The target is the immunity protein YokJ, with this sequence: MSIDMLIKKIASTSDCRLFEADGLPVIDEKHQLPKDISEFYEQCGGAVLYENADYPIYIVRPAEFELANPIIVGELCEEDISSEWYIVCTDGKGEYLTIDLNDQRKGKCYDSFFDRHGIVGETQVIASSFTDLIQRLLENKGKHWYWLRDDYVSLGDAYDGIEIE

Its binding site is built mostly from loops, with hydrophobic patches bordered by acidic side chains. The starting design is a 70-residue helical minibinder: SYELSRKKLIFFIRLMIRILRQHGGVFEEFGNELEEKLNKSKTREEYLELFNYAKEEMPKFYNEYVGPRR

Predicted starting complex, target first:
């Protein structure tokens, strides 16, 4: 499903709401926005999905799409792969989902809730791209987080294939 | 699970401590407890035990003071 189709689906879904466009996220010079992210923010400024459900989720505003570690950890953690992760979603209650902008991992999305963020073996891959993440969140319809349910087909851990020594 | 060096175990324990302090309140108190245990640890095995303890306790601590995730 294209970003244009996903935006239209959000706009037509009861209990979902698009925010007004407010420019593109400003990211670190060493990173580049994936095309699907730039297409999304050219047309809107984030969204709330299933605002009145048990598990509402926000696609963040452009200004909130920023490096995750200064927000979640209080420092960048330059030695760790998590230093290249950006906040992409929030539950509005201090928990986050992140997206990886490293060139080799580009577009992978992670469960960055505070007890799982940046911890080897605990940081699940929850989507393969921004587009895939939005589609999965829409299909979940504000129910309990799809990646925590027993029927979730694992996409692996954020640290899979990373040399940790 | 992963074969973590002593250096990486210390890194992840410190990461958890910082996350807890960022949350504040009773989470900061738990972070201070972990730091005290980290400062007393010397061997990789002791760091591994602390790492596993912290991982197991963080979601329990959250559930006790914030409530279960819906």

The binder's first helix lies across target Val73, Phe114, Ile119 and Val120, while its third helix meets target Phe114, Asp115, Ile119 and Glu122. All structures and binding changes described here are computed predictions, and none has been checked by measurement. Each step mutates the incumbent, meaning the best design so far, and is compared with it.

## Step 1: M16F

With M16F, computed binding goes down sharply. Binder Met16, in the first helix, rests against target Ile119. The phenylalanine variant cannot be placed reliably on the target, so its contacts are unknown, but a rigid ring may not fit where a flexible chain does.

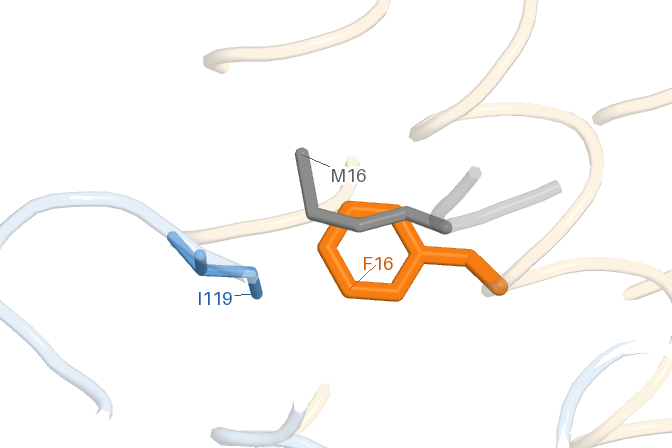
M16F beside target Ile119, with the old side chain in gray, the new one in orange and the target in blue. These views use one predicted model apiece and draw its polar contacts as dashes; the text counts only contacts that most of the models share.

## Step 2: M16E

Predicted affinity falls with M16E. The glutamate only grazes target Ile119, and binder Lys55 loses its contact with that residue too. New hydrogen bonds from binder Tyr2 and Gln22 to the target backbone do not compensate. A charged group probably suits this hydrophobic spot poorly, and Met16 stays.

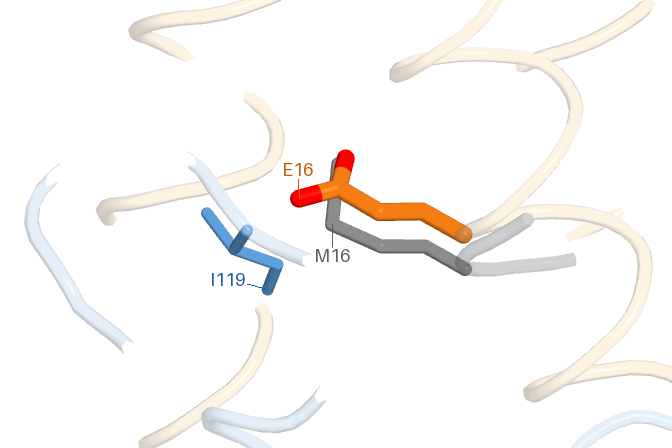
M16E beside target Ile119.

## Step 3: H23R

With H23R, computed binding goes up sharply. Binder His23, in the first helix, lies against target Phe114. Arginine keeps that contact and adds a salt bridge to target Glu95, likely because its long chain can cover the ring while carrying a positive charge to the acid. This variant becomes the incumbent.

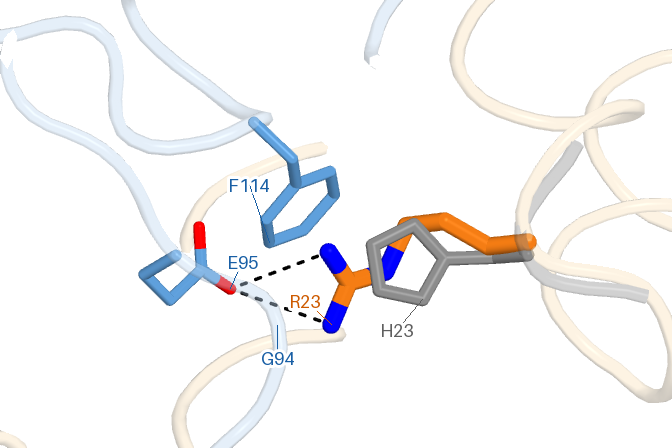
H23R with target Gly94, Glu95 and Phe114.

## Step 4: K8F+Q22I+R70Y

K8F+Q22I+R70Y is predicted to weaken binding. Binder Phe8 keeps the lysine's contact with target Ile164 but loses Glu165. Binder Ile22 cannot make the glutamine's hydrogen bond to the backbone of target Ile71 and only brushes Val73. At the binder's tail, Tyr70 forms a backbone hydrogen bond with target Tyr55, whereas Arg70 lies against Tyr55 and bonds to Trp145. Lost polar contacts may be the cost, though no single mutation can be blamed. The set is dropped.

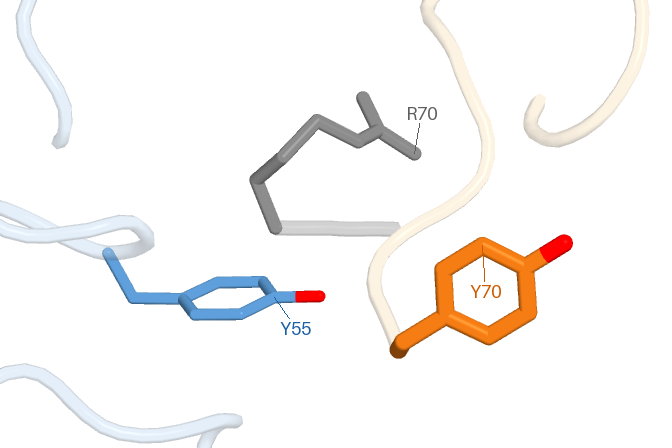
R70Y near target Tyr55, with the old binder laid onto the new pose.

## Step 5: L4M+L20V+Y62I

Predicted affinity is much lower for L4M+L20V+Y62I. Binder position 4 still touches target Val120 and Ile164, and position 20 still only skims Phe114. The clearest change is in the third helix, where binder Tyr62 spans target Glu95, Phe113 and Phe114, while Ile62 meets Phe114 and Asp115. Losing the broad ring plausibly matters, but the other mutations may share the cost. The incumbent stands.

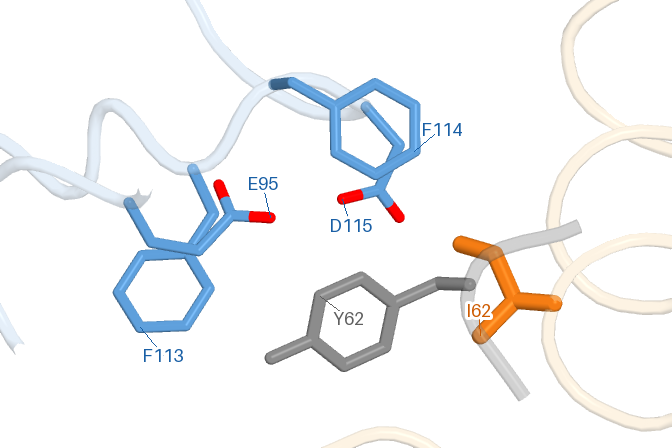
Y62I with target Glu95, Phe113, Phe114 and Asp115.

## Step 6: R23A+M58T+P59N

R23A+M58T+P59N sends computed binding far down. Binder Ala23 still touches target Phe114 but gives up the salt bridge to Glu95. Binder Thr58 keeps the methionine's contact with target Asp115 and loses Phe114, while position 59 remains marginal. A new hydrogen bond from binder Tyr62 to target Glu95 does not rescue the variant. Step 3 suggests that the lost salt bridge is part of the cause, and none of these mutations is kept.

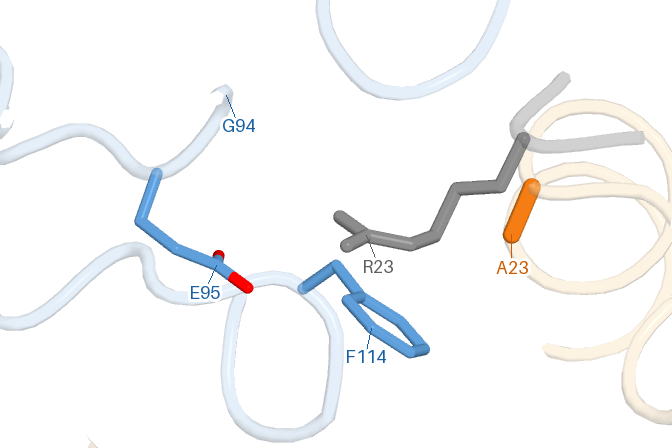
R23A with target Gly94, Glu95 and Phe114.

## Step 7: F12K

With F12K, predicted affinity falls. Binder Phe12, in the first helix, nestles among target Gly118, Ile119, Val120 and Tyr159. Lysine trades this packing for a salt bridge to target Asp80 and hydrogen bonds to Tyr159 and the Gly118 backbone, and binder Leu4 loses target Val120. The polar bonds apparently do not repay the lost hydrophobic burial, so Phe12 remains.

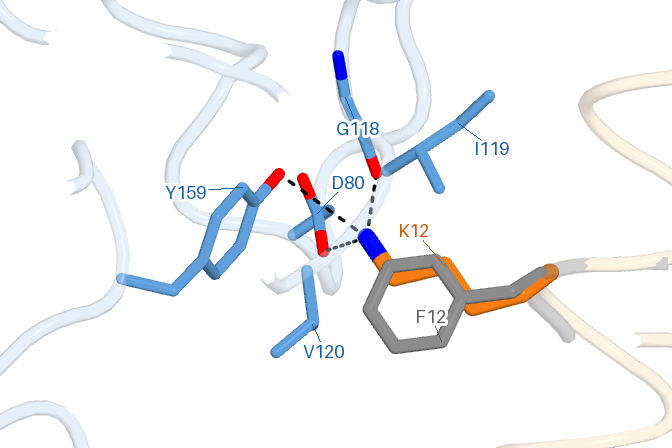
F12K among target Asp80, Gly118, Ile119, Val120 and Tyr159.

## Step 8: M58Y

M58Y is predicted to weaken binding greatly. Binder Met58 reaches from the third helix to target Phe114 and Asp115. The tyrosine variant yields no trustworthy bound arrangement, so crowding by the larger, stiffer side chain is only a possible explanation. Methionine is retained.

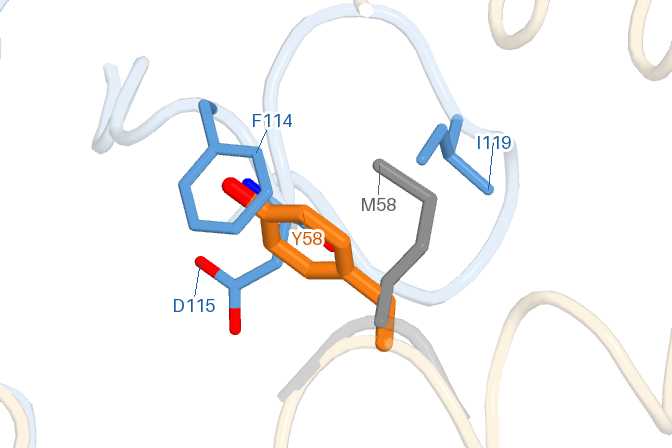
M58Y near target Phe114, Asp115 and Ile119, with the variant laid onto the earlier design's pose.

## Step 9: L20K

Computed binding goes down steeply with L20K. Both side chains at binder position 20 make only glancing contact with target Phe114, and binder Arg70 gains a contact with target Phe113, so the contacts do not explain the result. Leucine may support the binder's own helix packing, which a charge could disturb. The incumbent keeps Leu20.

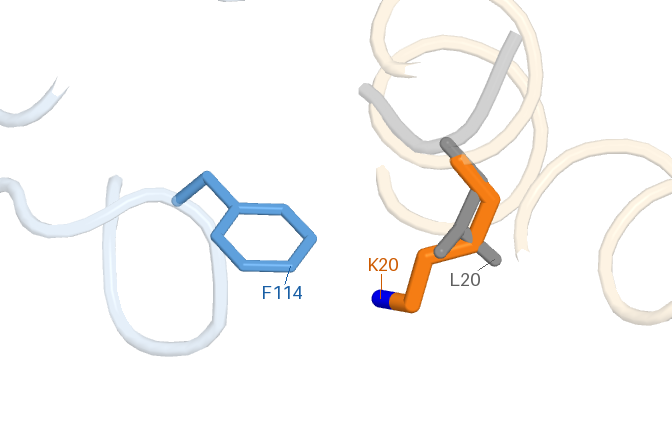
L20K near target Phe114.

## Step 10: R18H

Predicted affinity is lower with R18H. Binder Arg18, in the first helix, lies along target Val73 and Glu75 and forms a salt bridge with the latter. Histidine touches both residues but offers a hydrogen bond in place of the bridge. Being mostly uncharged, it is probably a poorer partner for the acid, and Arg18 stays.

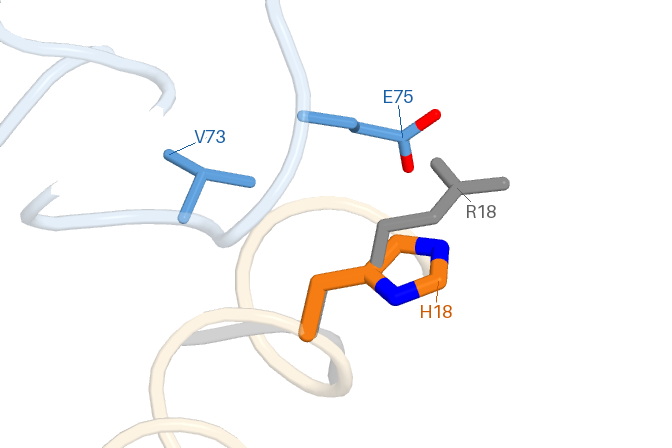
R18H with target Val73 and Glu75.

## Step 11: E3D+F11Y+P59Y

Predicted affinity rises with E3D+F11Y+P59Y. Binder Asp3 brushes target Glu165, where Glu3 has no steady partner. Binder Tyr11 keeps the phenylalanine's packing against target Asp80 but not Glu79, and binder Tyr59 grazes target Asp115, as the proline does, along with Arg116. Elsewhere, binder Tyr62 gains target Asp115 and binder Phe12 loses target Gly118. These small shifts neither explain the gain nor single out a mutation. All three pass into the new incumbent.

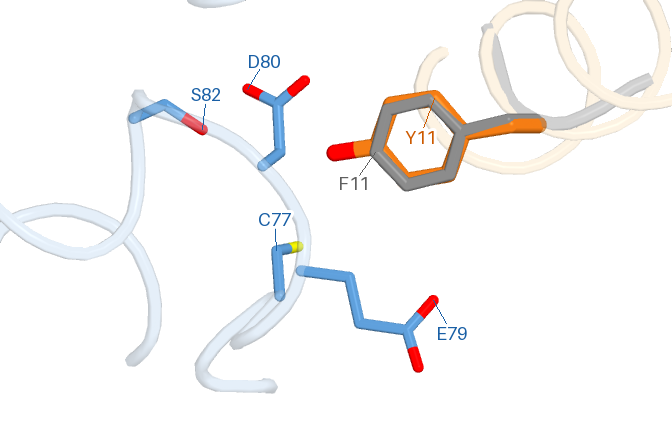
F11Y with target Cys77, Glu79, Asp80 and Ser82.

## Step 12: R18V

For R18V, predicted affinity is much lower. Binder Val18 still meets target Val73 but loses both the arginine's packing and its salt bridge with Glu75. A new hydrogen bond from binder Gln22 to the backbone of target Gly74 does not make up for it. Together with the milder loss for histidine, this suggests that both reach and charge count here. Arg18 is kept.

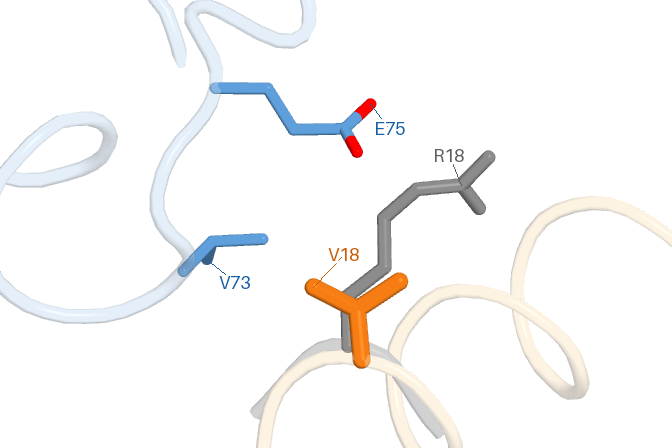
R18V with target Val73 and Glu75.

## Step 13: Y2G+R69F+R70H

Y2G+R69F+R70H leaves computed binding about the same. Binder Gly2 gives up the tyrosine's packing against target Val120, Tyr159 and Ile164 and its hydrogen bonds to Asp157 and Asp160. Binder Phe69 only skims target Tyr55, losing the arginine's salt bridges to Asp111 and Asp115 and its packing against Phe113 and Leu148, but also escaping the like charge of Arg116. Binder position 70 loses a faint contact with target His144. These terminal contacts may be worth little because the ends are flexible, or the mutations may offset one another. The incumbent is unchanged.

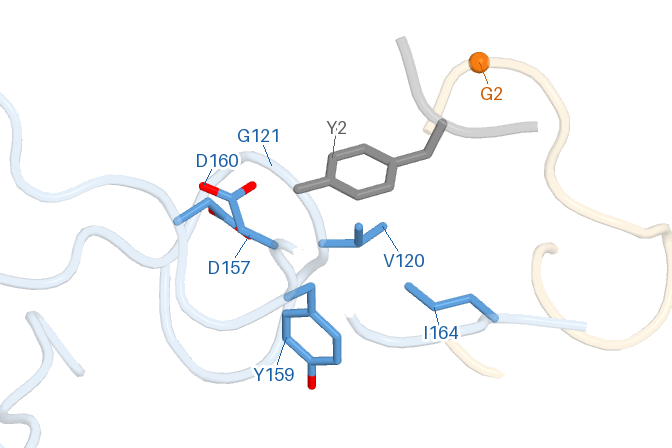
Y2G with target Val120, Gly121, Asp157, Tyr159, Asp160 and Ile164.

## Step 14: Y11Q

With Y11Q, predicted affinity falls a long way. Binder Tyr11 sits against target Asp80, whereas glutamine hardly reaches Glu79 or Asp80. Binder Ser5 gains a hydrogen bond to the backbone of target Glu165, which is not enough. Since phenylalanine and tyrosine both pack here, the ring seems to be what matters, and Tyr11 stays.

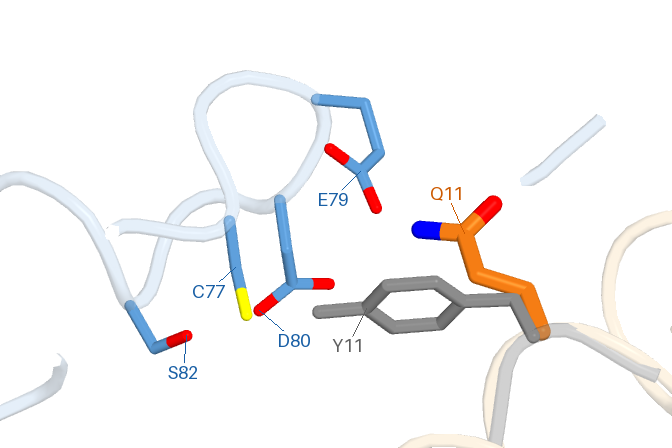
Y11Q with target Cys77, Glu79, Asp80 and Ser82.

## Step 15: L15E+Q22E+R69S

L15E+Q22E+R69S is predicted to weaken binding severely. In the incumbent, binder Leu15 covers target Val73, Gly118 and Ile119, binder Gln22 bonds to the backbone of target Ile71, and binder Arg69 pairs with target Asp111 and Asp115. The variant has no dependable bound model. A charge in place of Leu15 is a plausible cause, as is a more negative binder facing an acidic site, but neither is isolated. The set is discarded.

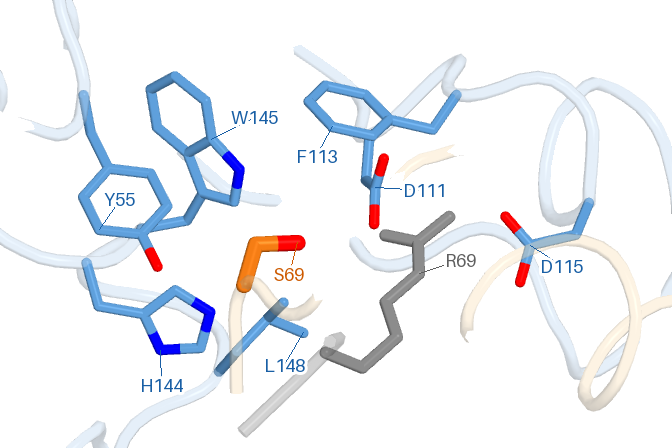
R69S near target Tyr55, Asp111, Phe113, Asp115, His144, Trp145 and Leu148, with the variant laid onto the earlier design's pose.

## Step 16: Q22W

Predicted affinity is essentially unchanged by Q22W. Binder Trp22 preserves the glutamine's hydrogen bond to the backbone of target Ile71 and its contacts with Ile72 and Val73, and adds Gly74. The position appears to have room for a larger hydrogen-bond donor without rewarding the bulk, so the incumbent keeps Gln22.

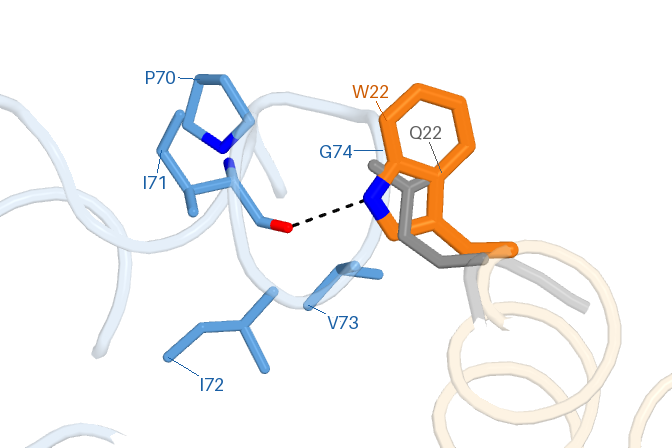
Q22W with target Pro70, Ile71, Ile72, Val73 and Gly74.

## The best design and what YokJ wants

The best design is the incumbent from step 11, which carries E3D+F11Y+H23R+P59Y and has a much higher predicted affinity than the start. Its interface is modelled with confidence, and its sequence is: SYDLSRKKLIYFIRLMIRILRQRGGVFEEFGNELEEKLNKSKTREEYLELFNYAKEEMYKFYNEYVGPRR

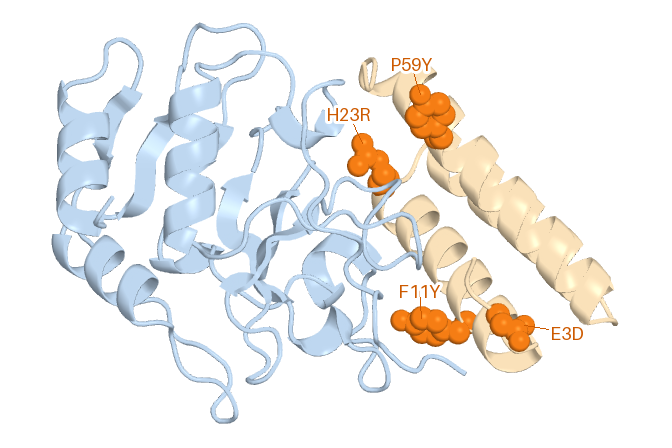
The whole final complex, with the target in pale blue, the binder in pale orange and the side chains that differ from the start as orange spheres.

The predictions favor a hydrophobic face on the binder's first helix, with Phe12, Leu15, Met16 and Ile19 covering target Val73, Phe114, Ile119, Val120 and Tyr159. Single mutations support this at positions 12 and 16, while the case for 15 and 19 rests mainly on contacts. Around that face, they favor long, positive side chains, with binder Arg18 reaching target Glu75 and binder Arg23 reaching target Glu95, plus an aromatic ring at binder position 11 against target Asp80.

On the third helix, the predictions favor a flexible methionine at binder position 58 and, less certainly, a tyrosine at 62, both against target Phe114. Binder Leu20 is worth keeping despite its scant contact. Binder position 22 accepts either glutamine or tryptophan as a donor to the target backbone, and the chain ends appear more forgiving than their contacts suggest.

The changes to avoid, by these predictions, are bulky rings at binder positions 16 and 58, charges in place of the hydrophobic residues at 12, 16, 20 and probably 15, loss of the ring at 11, and shorter, neutral replacements for the arginines at 18 and 23.